Researcher: The target is the ATP-dependent Clp protease adaptor ClpS, from the Terrabacteria group.

Target sequence: MYNVMLWNDDHNDMAEVVMALMTVCHLGAQAAASVMLQAHKAGKAVAKTSPLEHAEMYRDGLESKGLTATIEPV

Starting minibinder: SERLEELLEFLELLQTLIRQLRRMIRRAEQSGDSDEEELEAKKRFLRQAQRMAERVRRQIAAVESGRDPEDENNQ

Here is the predicted structure of the unmutated complex.
Amino acid sequence: MYNVMLWNDDHNDMAEVVMALMTVCHLGAQAAASVMLQAHKAGKAVAKTSPLEHAEMYRDGLESKGLTATIEPV
Amino acid sequence: SERLEELLEFLELLQTLIRQLRRMIRRAEQSGDSDEEELEAKKRFLRQAQRMAERVRRQIAAVESGRDPEDENNQ
Repeated sequence: MYNVMLWNDDHNDMAEVVMALMTVCHLGAQAAASVMLQAHKAGKAVAKTSPLEHAEMYRDGLESKGLTATIEPV
Repeated sequence: SERLEELLEFLELLQTLIRQLRRMIRRAEQSGDSDEEELEAKKRFLRQAQRMAERVRRQIAAVESGRDPEDENNQ
């Protein structure tokens, strides 16, 4: 299992970040807002936890939206 | 209180999202160039953010009055 990490970002509106989390990672609005807030406060947050192939897909999707995302093993 | 501080911080986030979404929707409607489906998704997200802000305001009021914030989740 791998964590998809969203990193804090100063280039995008917060609304764009939350919408990207909703569309790419299939998070509900409240969960997406919470992930964005955590990334803002702590520098990073876990957006999703999944098997490697799905984690790579989520990371790539977030990067395609202009966000900084990484994957790391749980 | 730590609970109240967390609620206030989350409310501030929601208010920021609402302002940004309203601006994005206004620009899209004025330009006429937006994908209709994308515009509708932004409007849906705006309504969700407004409902969440209302719930959080009720939770803040409950904490300030000494009520259990969980009793406000039904509205």

Modeller: Nothing here is measured; all structures and effects on binding are a model's predictions.

Researcher: What does E9→D + L17→M + F45→L + M52→Q do to the binder in the first round?

Modeller: It scores far below the starting design, which remains the parent. Binder F45, on helix 2, lies against target V18, M19, M22 and A29, while binder E9, on helix 1, forms a salt bridge with target K41. The shorter leucine and aspartate may reach these partners poorly, but the variant has no reliable pose to check.

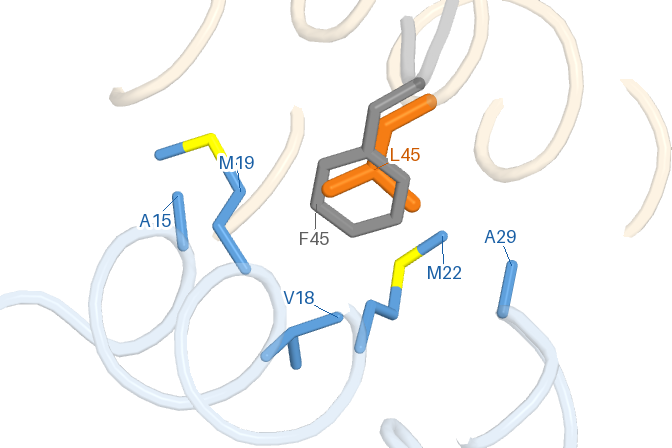
Binder F45→L beside target V18, M19, M22 and A29, with the old side chain gray, the new one orange and target residues blue. Only one of the repeated predictions is pictured each time, with dashes for its possible hydrogen bonds; the text counts only contacts that most of the models share.

Researcher: And L13→F + M24→K + Q30→A + E40→Q?

Modeller: That comes out behind in the prediction. Binder F13 keeps leucine's contacts with target A33, M36 and L37 and adds M14. Binder K24 gains salt bridges to target D13 and E16 but gives up methionine's packing against M19, perhaps a poor trade, since exposed charges are already well served by water. Binder positions 30 and 40 make no lasting contact before or after.

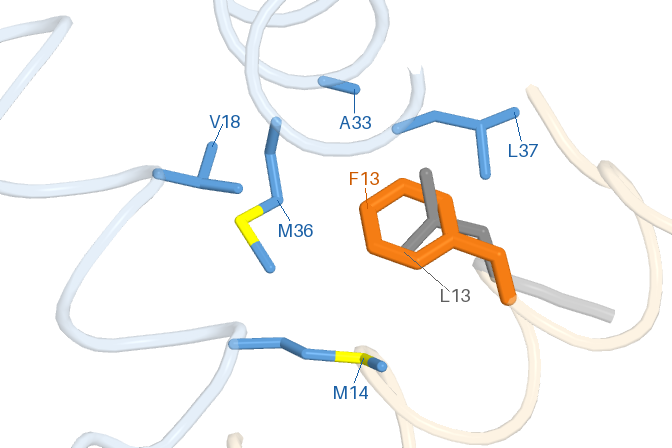
Binder L13→F with target M14, A33, M36 and L37.

Researcher: How does M24→K + K42→H fare?

Modeller: It scores far below the parent and cannot be placed with confidence. Binder M24 and K42 both rest against target M19, the lysine presumably through its long hydrocarbon stem. Replacing both may uncover that methionine from two sides.

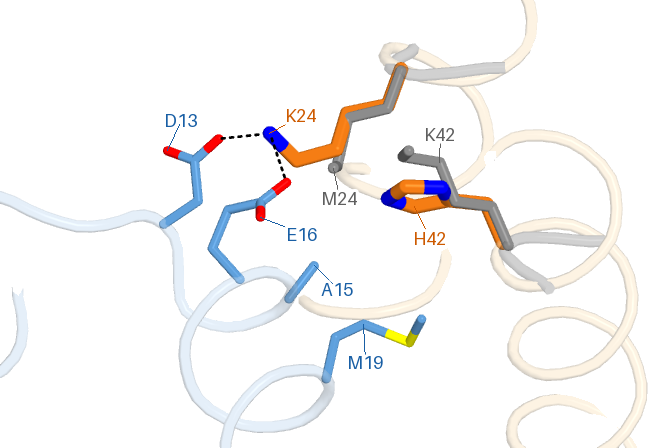
Binder M24→K + K42→H near target D13, A15, E16 and M19.

Researcher: What about L13→F + K42→H?

Modeller: The pair comes out far behind, with no dependable binding mode. Binder F13 fits the interface in round two, so suspicion falls on histidine, which is shorter and stiffer than lysine and may miss target M19. It is not tested alone, however.

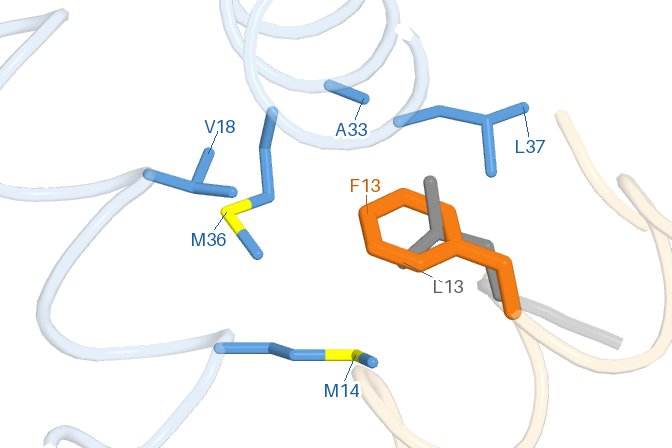
Binder L13→F among target M14, V18, A33, M36 and L37.

Researcher: And L13→F + M24→K?

Modeller: This scores below the parent, still the starting design. Binder F13 again reaches target M14, as does binder T16 now, and binder K24 again exchanges target M19 for salt bridges with D13 and E16. The setback in round two therefore recurs without the substitutions at binder positions 30 and 40.

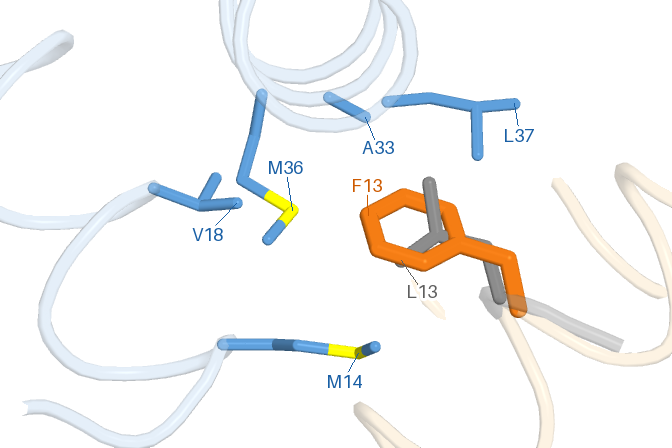
Target M14, A33, M36 and L37 around binder L13→F.

Researcher: What happens with F10→L + Q20→M?

Modeller: It falls far behind in the prediction, and its placement is uncertain. In the parent, binder F10 touches target A33, and binder Q20 hydrogen-bonds to the backbone of target M14 and A15. Backbone groups at the start of a helix often need an outside partner, a role that suits glutamine's amide far better than methionine.

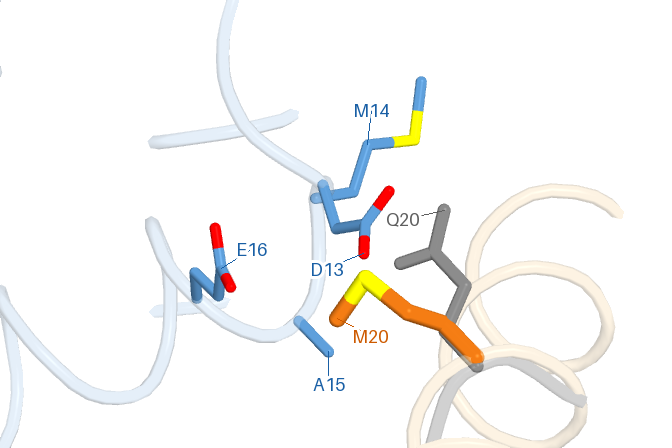
Binder Q20→M, laid onto the parent's pose, with target D13, M14, A15 and E16.

Researcher: Where does F10→W + L13→H + F45→Y + M52→F land?

Modeller: Far below the parent, without a trustworthy pose. Binder L13 and F45 both occupy nonpolar patches, around target M36 and M22 respectively. Histidine and tyrosine bring polar groups there, and the bulkier residues at binder 10 and 52 may crowd the interface. These effects cannot be separated.

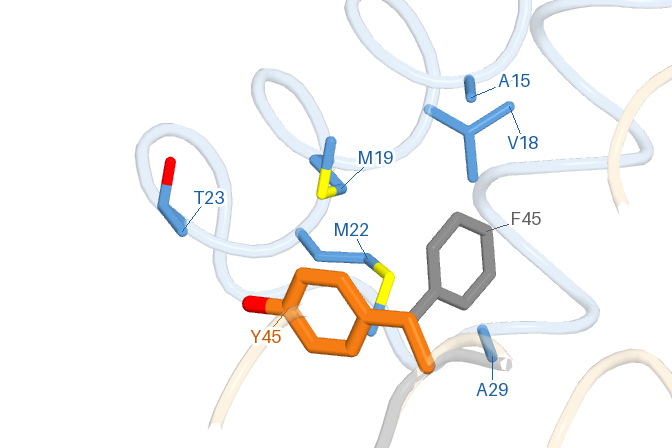
Binder F45→Y, overlaid on the parent's pose, near target V18, M19, M22 and T23.

Researcher: How about E9→H + M52→Y?

Modeller: It comes out far behind, and no clear docking emerges. Histidine lacks the negative charge that binder E9 offers target K41. A rigid tyrosine may also fit poorly where flexible binder M52 lies along target A29 and Q30.

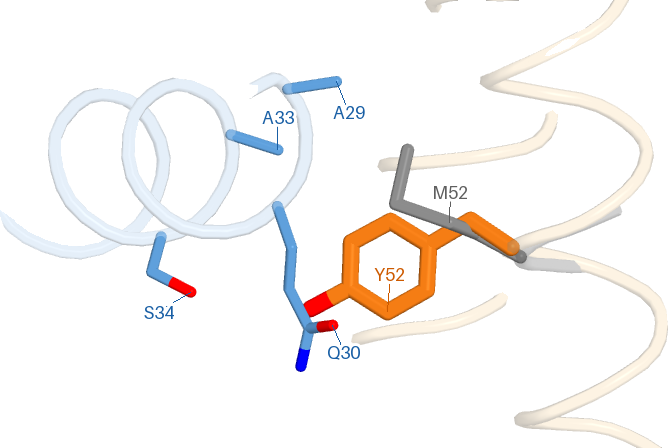
Binder M52→Y, set on the parent's pose, beside target A29, Q30, A33 and S34.

Researcher: What about E5→R + L13→F + Q15→Y + A53→V?

Modeller: That comes out ahead in the prediction, and all four substitutions pass into the new parent. Binder F13 adds target M14 to A33, M36 and L37, suggesting that the ring fills this hydrophobic patch more fully. Binder L21, meanwhile, loses target M19. Binder positions 5, 15 and 53 have no persistent target contact before or after, but could affect the binder's own helices, so F13 cannot take sole credit. The result does point to M24→K as the likelier burden in rounds two and five.

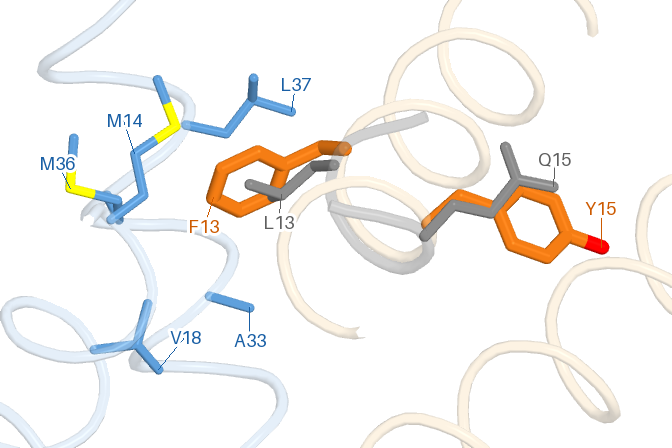
Binder L13→F + Q15→Y with target M14, A33, M36 and L37.

Researcher: On that parent, what does L8→R + F13→H + L21→T + K42→H do?

Modeller: It scores far below, with no reliable pose. Histidine keeps a ring at binder 13 but makes it polar, and K42→H again alters a partner of target M19; either could be costly. In the parent, binder L21 touches only target A15, and binder L8 has no regular partner on the target.

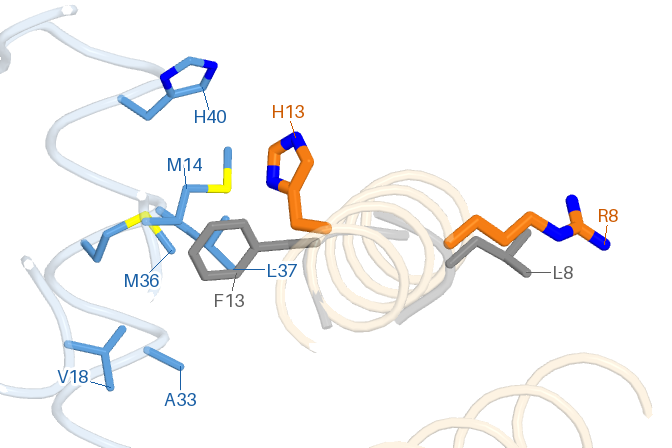
Binder F13→H + L8→R with target M14, M36, L37 and H40.

Researcher: And F10→L + F13→L + L17→M + R55→D?

Modeller: This comes out far behind. Binder L10 only grazes target A33 and L37, where phenylalanine packed, and binder L13 loses target L37. Binder M17 keeps target M14, A15 and V18, while binder D55, like the arginine, just brushes target Q30. Binder F45 also shifts from target A29 to A15. Thinner packing around target L37 is a plausible cause, though no substitution is isolated.

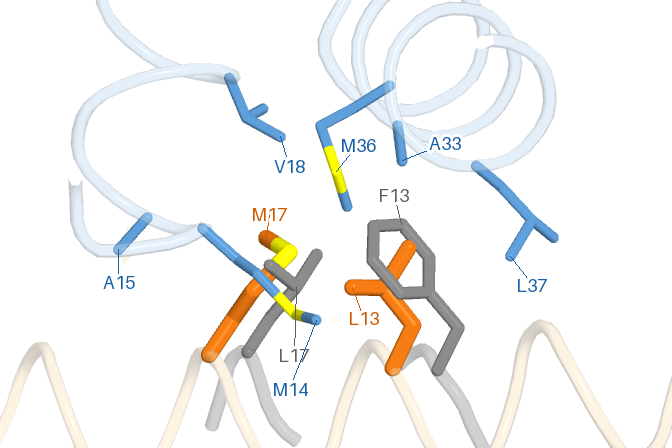
Binder F13→L + L17→M with target M14, A15, V18, A33, M36 and L37.

Researcher: How does F13→A + L21→Q compare?

Modeller: It scores far below the parent, and its position on the target is unresolved. Alanine's methyl group cannot span target M14, A33, M36 and L37 as the ring does, so it probably leaves a gap. Glutamine also puts a polar group where binder L21 meets target A15.

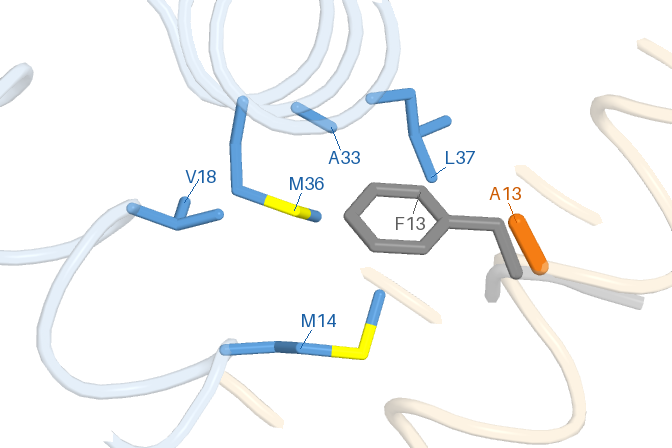
Binder F13→A beside target M14, A33, M36 and L37.

Researcher: What comes of F13→W + Q48→N?

Modeller: The prediction puts it far behind, with no convincing pose. Tryptophan may be too large for the space binder F13 fills, or the shorter asparagine may lose the contact of binder Q48 with target A29.

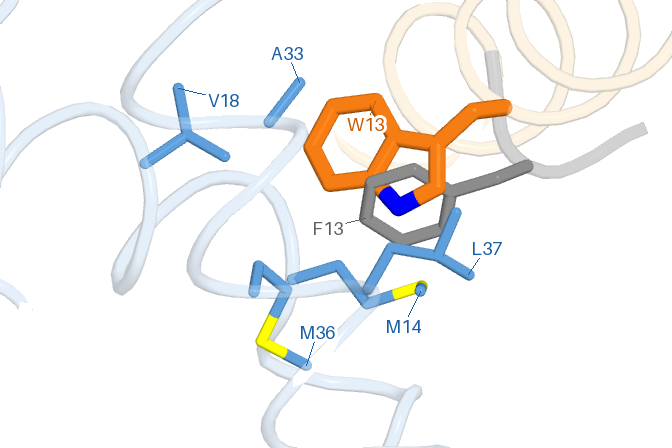
Binder F13→W among target M14, V18, A33, M36 and L37.

Researcher: And F10→Y + Q20→M + F45→M + M52→L?

Modeller: It scores far below the parent and finds no definite placement. As in round six, the binder loses the amide that bonds to the backbone of target M14 and A15. It also loses the broad ring over target V18, M19 and M22, so hydrophobic character alone may not be enough there.

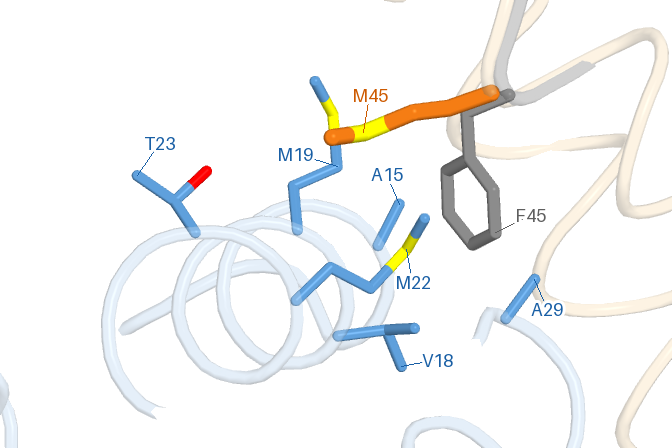
Binder F45→M, laid onto the parent's pose, near target V18, M19, M22 and A29.

Researcher: What does A41→K + R55→Y give?

Modeller: A design that comes out far behind, with an uncertain pose. In the parent, binder A41 and R55 merely skim target M19 and Q30, respectively. Such light contacts do not explain so large a drop.

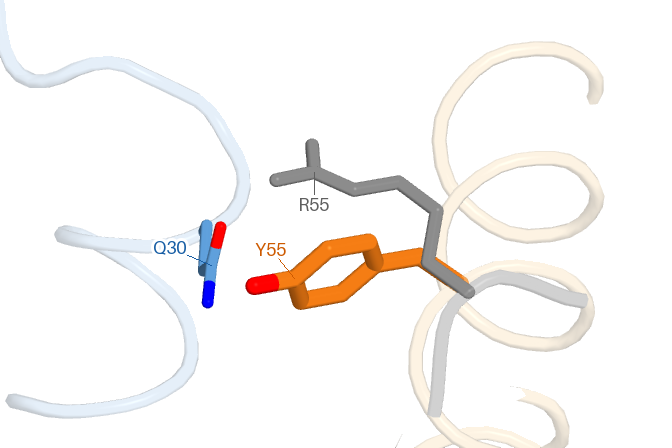
Binder R55→Y beside target Q30.

Researcher: How about L21→T + D68→L?

Modeller: It scores above the parent, and both substitutions are kept. Binder T21 only brushes target A15, where leucine packed, and binder position 68, in a loop, makes no lasting contact either way. Elsewhere, binder M24 picks up target M19 and binder F45 loses target A29. The contacts do not clearly explain the gain, but threonine is evidently tolerated here, making it a less likely culprit in round ten.

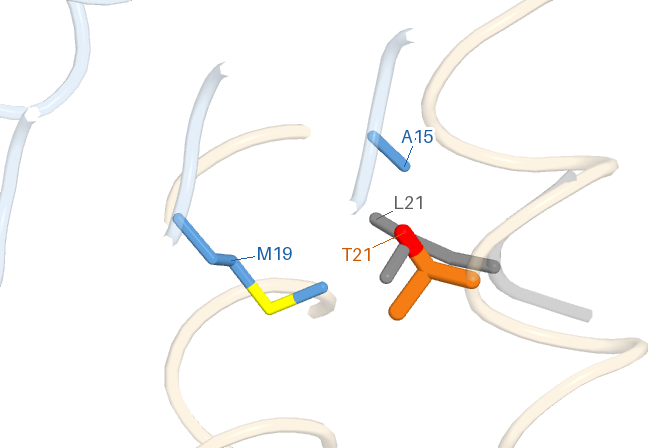
Binder L21→T with target A15 and M19.

Researcher: Which design is best overall?

Modeller: That last one, which comes out ahead of the start and has a confidently predicted interface. It carries E5→R + L13→F + Q15→Y + L21→T + A53→V + D68→L.

Final sequence: SERLRELLEFLEFLYTLIRQTRRMIRRAEQSGDSDEEELEAKKRFLRQAQRMVERVRRQIAAVESGRLPEDENNQ

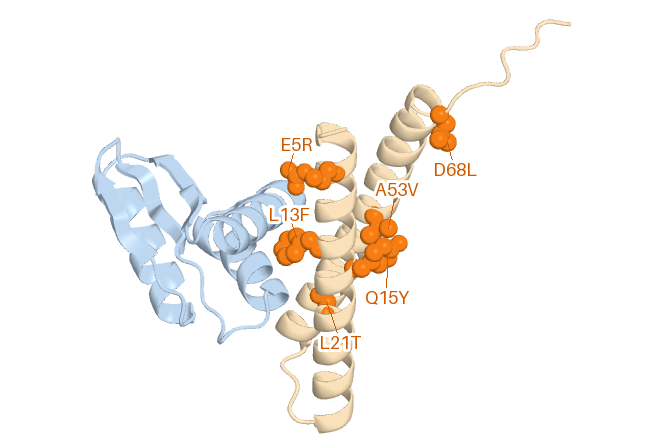
The whole final complex, with the target pale blue, the binder pale orange and side chains that differ from the start as orange spheres.

Researcher: So what does this target want from a binder?

Modeller: The predictions favor a closely fitted hydrophobic centre. On helix 1, that means phenylalanine at binder 13 against target M14, A33, M36 and L37, flanked by binder F10 on target A33 and binder L17 on target M14, A15 and V18. On helix 2, binder F45 covers target V18, M19 and M22. The long, flexible binder M24 and K42 complete the cover of target M19.

Around that centre, they favor matched polar partners: an amide at binder 20 for the backbone of target M14 and A15, an acid at binder 9 for target K41, and arginine at binder 23 for target D13. Binder Q48 and M52 rest against target A29, and binder R55 hydrogen-bonds to target Q30.

They disfavor designs with a tiny, polar or oversized residue at binder 13, methionine at 20, lysine at 24, histidine at 42, or any of the replacements tried at 9, 10, 45 and 52. Every round combines substitutions, so these preferences for single positions remain inferences.